Substitutions in an antibody Fv against a Hymenobacter sorting domain protein

The target was the secretion system C-terminal sorting domain-containing protein from Hymenobacter.

Target sequence (residues named without a prefix): MELQQRSIQTEAYPNPTGRDATINFSVPRSGHVKVDVYNALGSYVTTLYDGDAKGGENNAVVLKGAQLPTGTYYYKVTSDGKTKTNRISLVK

Starting Fv (heavy chain H: and light chain L:, each numbered sequentially): VH: QVQLVESGGGVVQPGRSLRLSCAASGFTFSNYSMHWVRQAPGKGLEWVALIRYDGSNKYYADSVKGRFTISRDNSKNTVYLQVNTLRAEDTALYYCAREESTYNSDVISGLAYWGQGTLVTVSS VL: QSVLTQPPSVSAAPGQMVTISCSGSSSNFPISEISWYQHLPGTAPKLLIYDDNNRPSGIPDRFSGSKSGTSVTLGITGLQTGDEADYYCGTDELSTETFVFGGGTKLTVL

Computed backbone of the complex, before any changes:
């Protein structure tokens, strides 16, 4: 079974990061996209993207770690009723 | 085609140990995190352990932590579960499963491929 | 460790529809994606739904997933006798970096 066709593509680097991490994402169809960040307890931290994106186009946003405690963070890309969640480790 | 074949199960006395193996084929093994899942007689599925694709991190269910050790040998396309200090409640069919997740992600989309299991019976 | 709660059993006639619920034990993790598994007697478990509402290749569209808050639902339409099985939800336990299954639901097709 192939799970990756027609899905949100995303990655973050560096991971672990000492300060900032770049989040790349692309969506299969044009539409509205949100990128939200949560801490290790599942509490909302911030939104890094909230706007339209063209299908197939690569996008990048930055998680700025300077004002965040060391720890585990999760980001969620939401598009067209689909979601994809990844983990970022911030180690200062 | 993806195949996972577990082995190493058997009948053992409480307090003894076994090493379970899962031989993988049909995919690039070193790209995938691997899991062990068990089902005791008359019970549901219980997640047991996972190991990251490169062996860097290992995680365990509370019920087995300190007694079980997951490991992998990417040169042999094999994941292992060392099951120590076995108890009666460890009697189960043990499955090996391949994690589906995005590149560079610890978050699990699902367990898409499973073996047929190897039976461990802990009996005095 | 979080508990995923499922009804112990559901039943319906062939051709009918059922839903199977799966809910978190508390306000955990609205961010975790849910997967669903079919476990037929004598076979390995089979992934039906991943990332809340996606079907792997080869899974018929009469199987569907949905999520609202911390509660998720597997829907099965056009029930067939071959659908009689145990069904499990599963998700990341983000706080411990582990995985958890629900207790399972036995579907009987009458």
């Amino acid at each position: 079974m192939e799970l990756q066709q027609r899905s949100i593509q995303t990655e973050a680097y560096p991971n672990p990061t000492g300060r900032d991490a770049t989040i790349n994402f692309s969506v299969p169809r044009s539409g509205h996209v949100k990128v939200d960040v949560y801490n290790a307890l599942g509490s909302y931290v911030t939104t890094l993207y909230d706007g339209d994106a063209k299908g197939g186009e690569n996008n990048a946003v930055v998680l700025k770690g300077a004002q965040l405690p060391t720890g585990t963070y999760y980001y969620k890309v939401t598009s067209d009723g689909k979601t994809k969640t990844n983990r970022i480790s911030l180690v200062k | 085609q993806v195949q996972l074949v577990e082995s190493g199960g058997g009948v053992v006395q409480p307090g003894r140990s076994l090493r379970l193996s899962c031989a993988a084929s049909g995919f690039t093994f070193s790209n995938y995190s691997m899991h062990w899942v068990r089902q005791a007689p008359g019970k549901g599925l219980e997640w047991v352990a996972l190991i990251r694709y490169d062996g860097s991190n290992k995680y365990y269910a509370d019920s087995v932590k300190g007694r079980f050790t997951i490991s992998r040998d990417n040169s042999k396309n094999t994941v292992y579960l060392q099951v120590n200090t076995l108890r009666a409640e460890d009697t189960a069919l043990y499955y090996c499963a391949r994690e589906e997740s995005t590149y560079n992600s610890d978050v699990i989309s699902g367990l898409a491929y499973w073996g047929q299991g190897t039976l461990v019976t802990v009996s005095s | 460790q979080s508990v995923l709660t499922q009804p112990p059993s559901v039943s319906a006639a062939p051709g009918q529809m059922v839903t199977i619920s799966c809910s978190g034990s508390s306000s955990n993790f609205p961010i975790s994606e849910i997967s669903w598994y079919q476990h037929l007697p004598g076979t390995a478990p089979k992934l039906l739904i991943y990332d809340d509402n996606n079907r792997p290749s080869g899974i018929p569209d009469r199987f569907s997933g949905s999520k609202s808050g911390t509660s998720v639902t597997l829907g099965i339409t056009g029930l067939q006798t071959g659908d009689e099985a145990d069904y499990y939800c599963g998700t990341d336990e983000l706080s411990t970096e582990t995985f958890v299954f629900g207790g399972g639901t036995k579907l009987t097709v009458l």

Every structure and outcome here came from computational prediction, and none was measured in an experiment.

In round 1, when H:S105->N, H:D106->T and L:D92->E were made in the starting Fv, predicted binding went up sharply. H:S105 had hydrogen-bonded to target N86, whereas the asparagine lay against R87 and paired with it backbone to backbone. H:T106 gave up the aspartate's salt bridge to R87 but touched K84 and hydrogen-bonded to N86. L:E92, one carbon longer than the aspartate, supplied a new bridge to R87. H:V107 also gained a backbone bond to T85, so better pairing along this target strand may have helped. This design became the template.

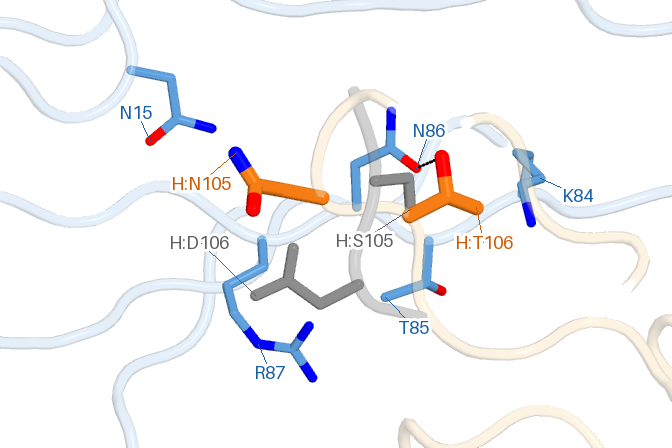
H:D106->T and H:S105->N near target N15 and K84 to R87, with old side chains gray, new ones orange and target residues blue. Only one of the repeated predictions is pictured each time, with dashes for its possible hydrogen bonds; a bond that most other predictions lack is treated as absent in the text.

Round 2 tried H:T106->M, H:A112->M and L:D51->Q: a worse predicted binder. H:M106 still touched target K84 but lacked threonine's hydroxyl and lost the bond to N86. H:M112 settled against target L3, and L:Q51 stayed as marginal as the aspartate was in this template. The added nonpolar contact apparently did not make up for lost hydrogen bonds, and the template was kept.

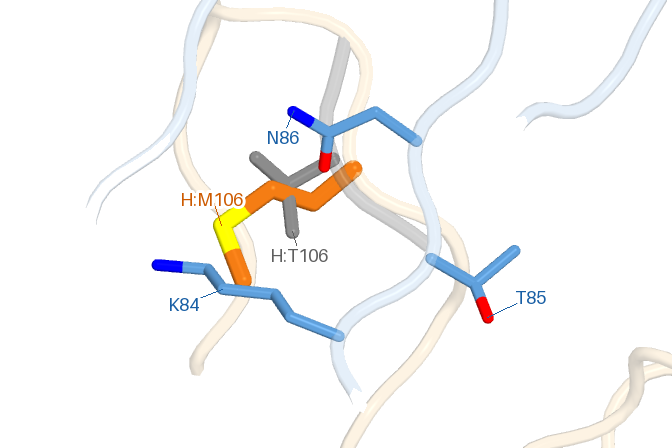
H:T106->M beside target K84, T85 and N86.

In round 3, the outcome of H:E100->D, L:S27->G and L:Y50->A was a large loss of predicted binding. H:E100 and L:Y50 had both rested against target L3, and L:S27 had hydrogen-bonded to the backbone of target L41. Shortening all three plausibly removed those supports, but the variant could not be placed reliably on the target, so its contacts were unknown.

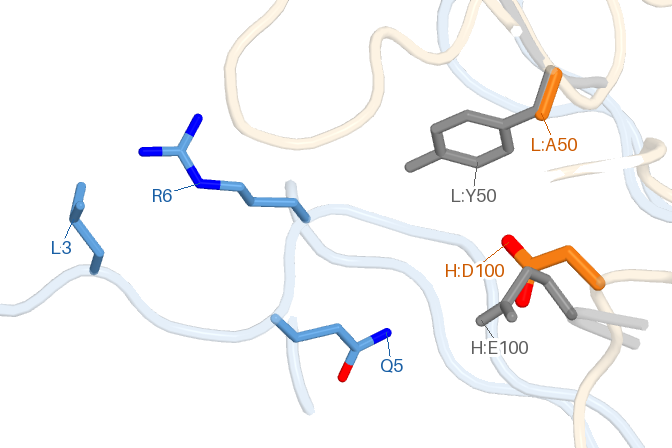
H:E100->D and L:Y50->A with target L3, Q5 and R6.

With H:T106->K, L:N53->Q and L:N54->R in round 4, the modelled grip was far looser than the template's. The threonine had contacted target K84 and N86, and the two asparagines had made hydrogen bonds at G81 and K82. No dependable complex emerged. Placing positive charges near two target lysines was one likely difficulty.

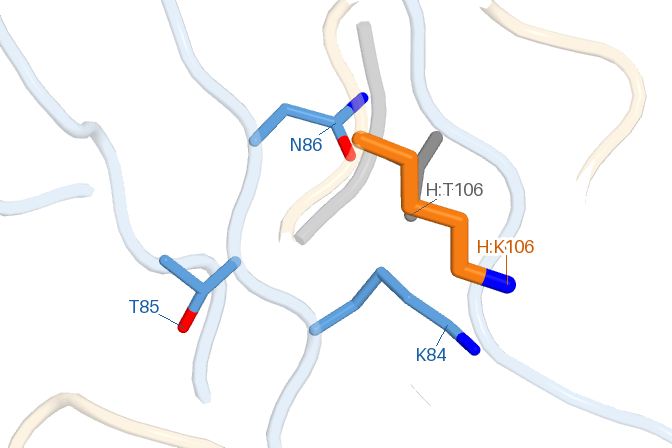
H:T106->K near target K84, T85 and N86.

Relative to the template, H:N104->T, L:S27->G and L:P56->M in round 5 weakened the predicted association. Glycine had no hydroxyl to bond to the backbone of target L41, and H:T104 lost the asparagine's faint contact with E11. L:M56 leaned on target L3 as proline had, so it seemed to offer little in return.

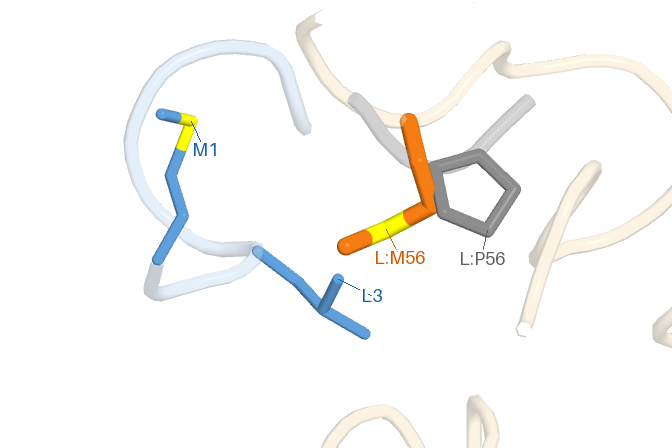
L:P56->M beside target M1 and L3.

When round 6 introduced H:S109->N, L:S27->T and L:D51->N, predicted binding fell steeply. The serines had hydrogen-bonded to target K84 and the L41 backbone, respectively, with L:D51 at the edge of K84. Bulkier replacements and the loss of a negative charge may have disturbed these sites, though the modelled complex was too uncertain to tell.

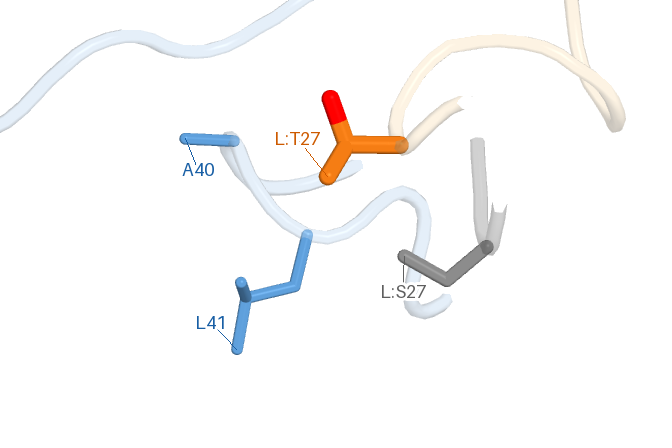
L:S27->T next to target A40 and L41.

Round 7 paired H:N104->H with L:E92->T: a better predicted binder. The asparagine had only grazed target E11, while the histidine hydrogen-bonded to it through its own backbone. L:T92 lost the salt bridge to R87. The Fv also shifted, bringing H:T102 to Q4, H:N105 to N86 and H:T106 to R87, and separating the like charges of H:R52 and R87. The benefit may have come from this rearrangement as a whole. Both substitutions entered the template.

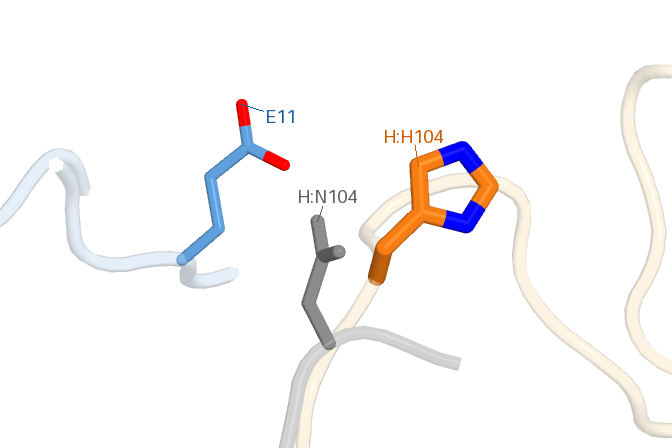
H:N104->H beside target E11.

The result of L:D51->E, L:L94->R and L:T96->V in round 8 was a large drop in computed binding. L:E51 preserved the salt bridge that the aspartate by now made with target K84. L:R94 stayed on Y74 but lost the leucine's backbone bond to R87, and L:V96 made no lasting contact. In the shifted complex, H:N105 and H:T106 no longer rested on N86 and R87. An arginine so near R87 may have been unfavorable.

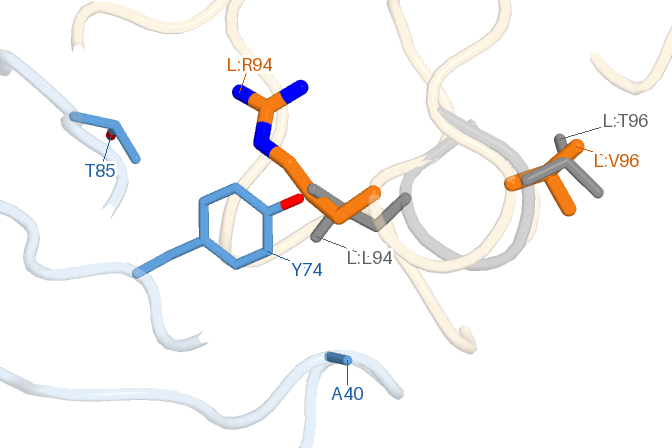
L:L94->R and L:T96->V with target A40, Y74 and T85, the old binder laid onto the new pose.

In round 9, the variant with H:S33->A, H:H104->G and L:F99->G had a much looser predicted hold. H:G104 lost the backbone bond to target E11, perhaps because glycine made the loop more flexible. The other two positions had no stable target contact before or after, so contacts could not explain any part they played. Removing the phenylalanine ring might have loosened the Fv's own packing.

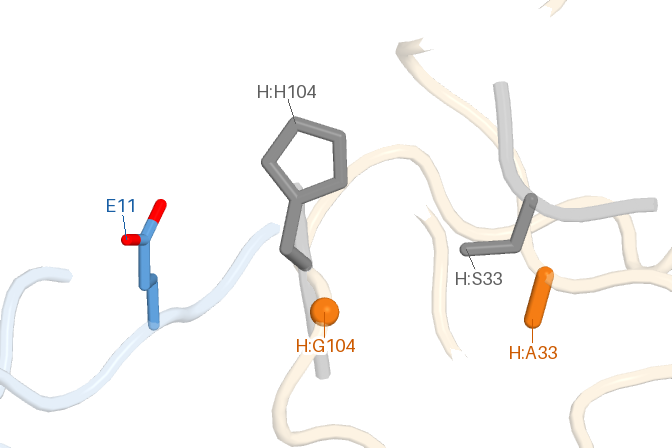
H:H104->G and H:S33->A with target E11.

Compared with the template, H:Y103->R, H:T106->L and L:E97->R in round 10 greatly weakened the modelled association. H:Y103 had lain across target Q9, T10 and E11, while H:T106 and L:E97 had both touched R87. No trustworthy arrangement was found for the variant. Losing an aromatic surface and reversing a charge beside R87 were both plausible causes.

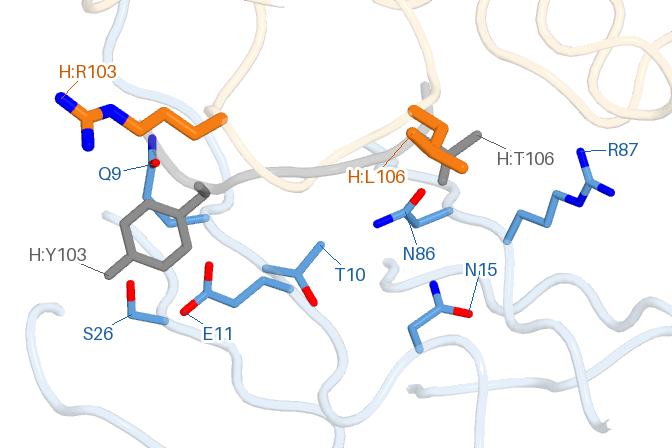
H:T106->L and H:Y103->R among target Q9, T10, E11, N15, S26, N86 and R87.

Once H:T106->E, L:E33->I and L:T96->G were made in round 11, expected binding went far down. H:E106 only brushed target N86, where threonine had engaged both N86 and R87. L:I33 kept contact with T85 but lost glutamate's hydrogen bonds to T83 and T85 and its contact with K84. L:G96 lost a glancing contact with R87. The Fv moved and H:R52 came near R87 again, which may have added repulsion.

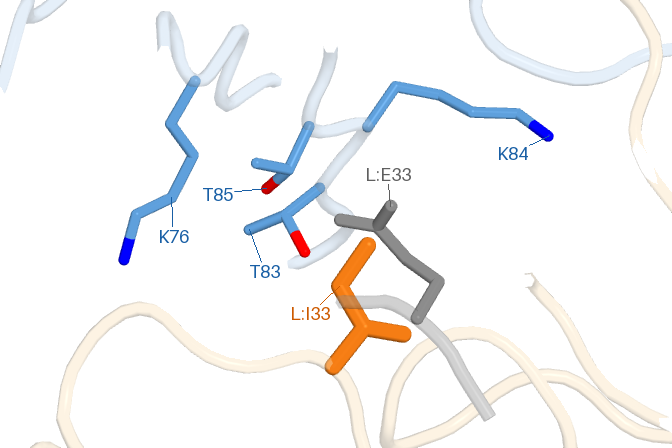
L:E33->I with target K76, T83, K84 and T85.

Round 12 combined H:T106->D, L:N54->Q and L:E97->Q: a poorer binder by prediction. Local contacts did not readily explain this, since H:D106 still engaged target N86 and R87, L:Q54 moved its hydrogen bond from K82 to the G81 backbone, and L:Q97 gained one to R87. The cost may have lain elsewhere, as a shift drew H:E100 off target L3 and H:T102 off Q4.

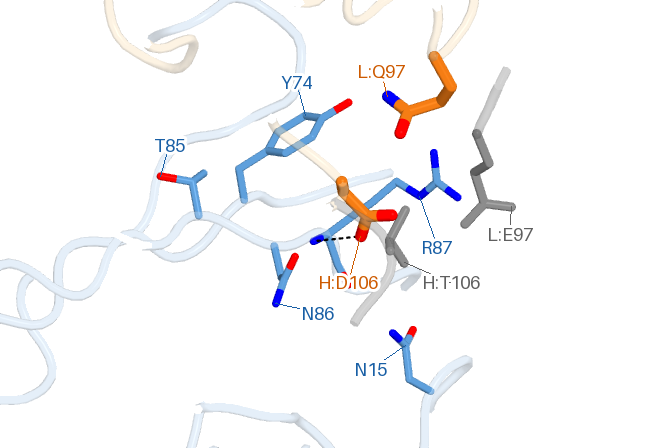
H:T106->D and L:E97->Q near target N15, Y74, T85, N86 and R87.

In round 13, the outcome of H:I108->T, H:S109->T and L:N53->T was a loss of predicted binding. H:T109 retained serine's hydrogen bond to target K84, while H:T108 lost a marginal contact with that lysine. L:T53 no longer bonded to the G81 backbone, possibly because threonine lacked the reach of asparagine's amide.

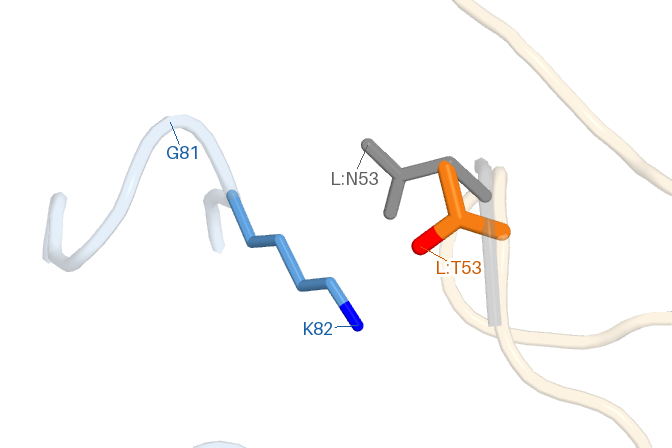
L:N53->T beside target G81 and K82.

With H:I108->W and L:S95->Y in round 14, the computed grip was far looser than before. Tryptophan only skimmed target K84, as isoleucine had. The tyrosine reached target A40 and L41, whereas serine had grazed R87. The Fv shifted, and H:T102, H:N105 and H:T106 lost the contacts gained in round 7, suggesting that the larger rings fitted only at the expense of existing interactions.

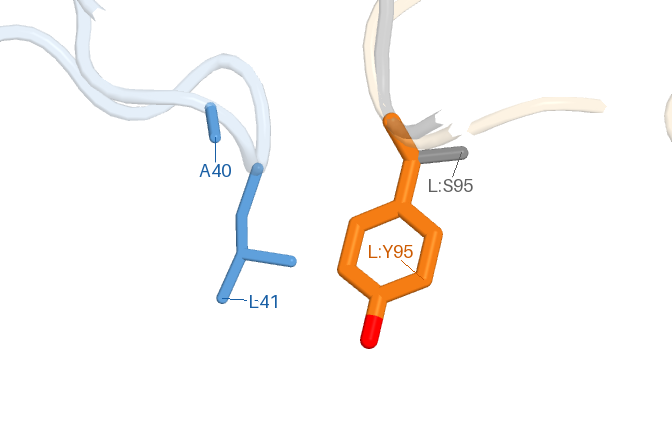
L:S95->Y with target A40 and L41, the old binder laid onto the new pose.

Relative to the template, still that of round 7, H:E100->L, L:E33->L and L:T92->E in round 15 strengthened the predicted association. H:L100 rested on target Q4 instead of L3, and L:E92 restored the salt bridge to R87. L:L33 gave up glutamate's hydrogen bonds but, unlike the earlier isoleucine, lay against K84 as well as T85. H:H104 also engaged E11 more fully, and H:T106 gained a backbone bond to R87. No one substitution could be credited, and all three were kept.

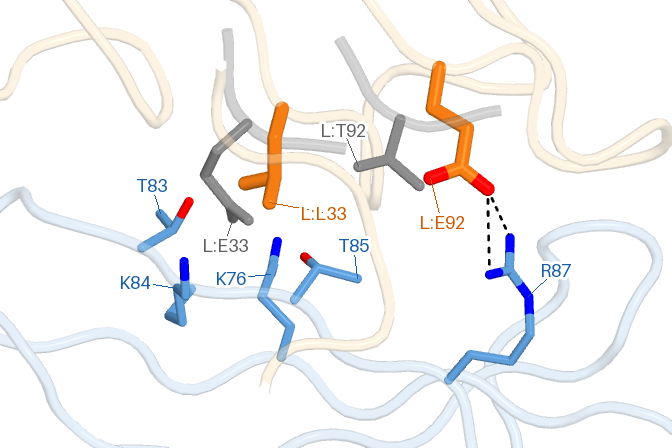
L:E33->L and L:T92->E with target K76, T83, K84, T85 and R87.

This design was the best overall and was predicted to bind far better than the starting Fv. Its net substitutions were H:E100->L, H:N104->H, H:S105->N, H:D106->T, L:E33->L and L:D92->E.

Final Fv: VH: QVQLVESGGGVVQPGRSLRLSCAASGFTFSNYSMHWVRQAPGKGLEWVALIRYDGSNKYYADSVKGRFTISRDNSKNTVYLQVNTLRAEDTALYYCARELSTYHNTVISGLAYWGQGTLVTVSS VL: QSVLTQPPSVSAAPGQMVTISCSGSSSNFPISLISWYQHLPGTAPKLLIYDDNNRPSGIPDRFSGSKSGTSVTLGITGLQTGDEADYYCGTEELSTETFVFGGGTKLTVL

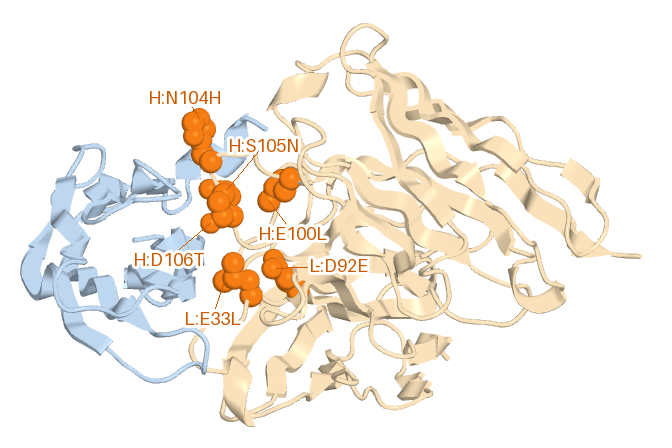
The whole final complex, with the target pale blue, the binder pale orange and side chains that differ from the start as orange spheres.

The predictions favored a binder that followed the target strand from K82 to R87 and answered its positive charges. Acidic L:D51 met K84, and L:E92 and L:E97 met R87, although round 7 showed that the L:E92 bridge could be given up. In the third heavy-chain loop, the favored set was histidine at H:104 against E11, asparagine at H:105, a small threonine at H:106 with backbone bonds to N86 and R87, nonpolar H:V107 against Y74 and the strand, and a hydroxyl at H:109 for K84. In the light chain, aliphatic L:I31 and L:L94 covered the tyrosine patch of Y38 and Y74, L:L33 lay on K84 and T85, and the short amides L:N53 and L:N54 held G81 and K82.

The predictions disfavored designs with new positive charges near K82, K84 or R87, long side chains at H:106, large rings at H:108 and L:95, or contacting residues cut back to glycine or alanine. Since every round changed several residues, these preferences were inferred from combinations, and a new contact was best judged alongside whatever the rest of the interface lost.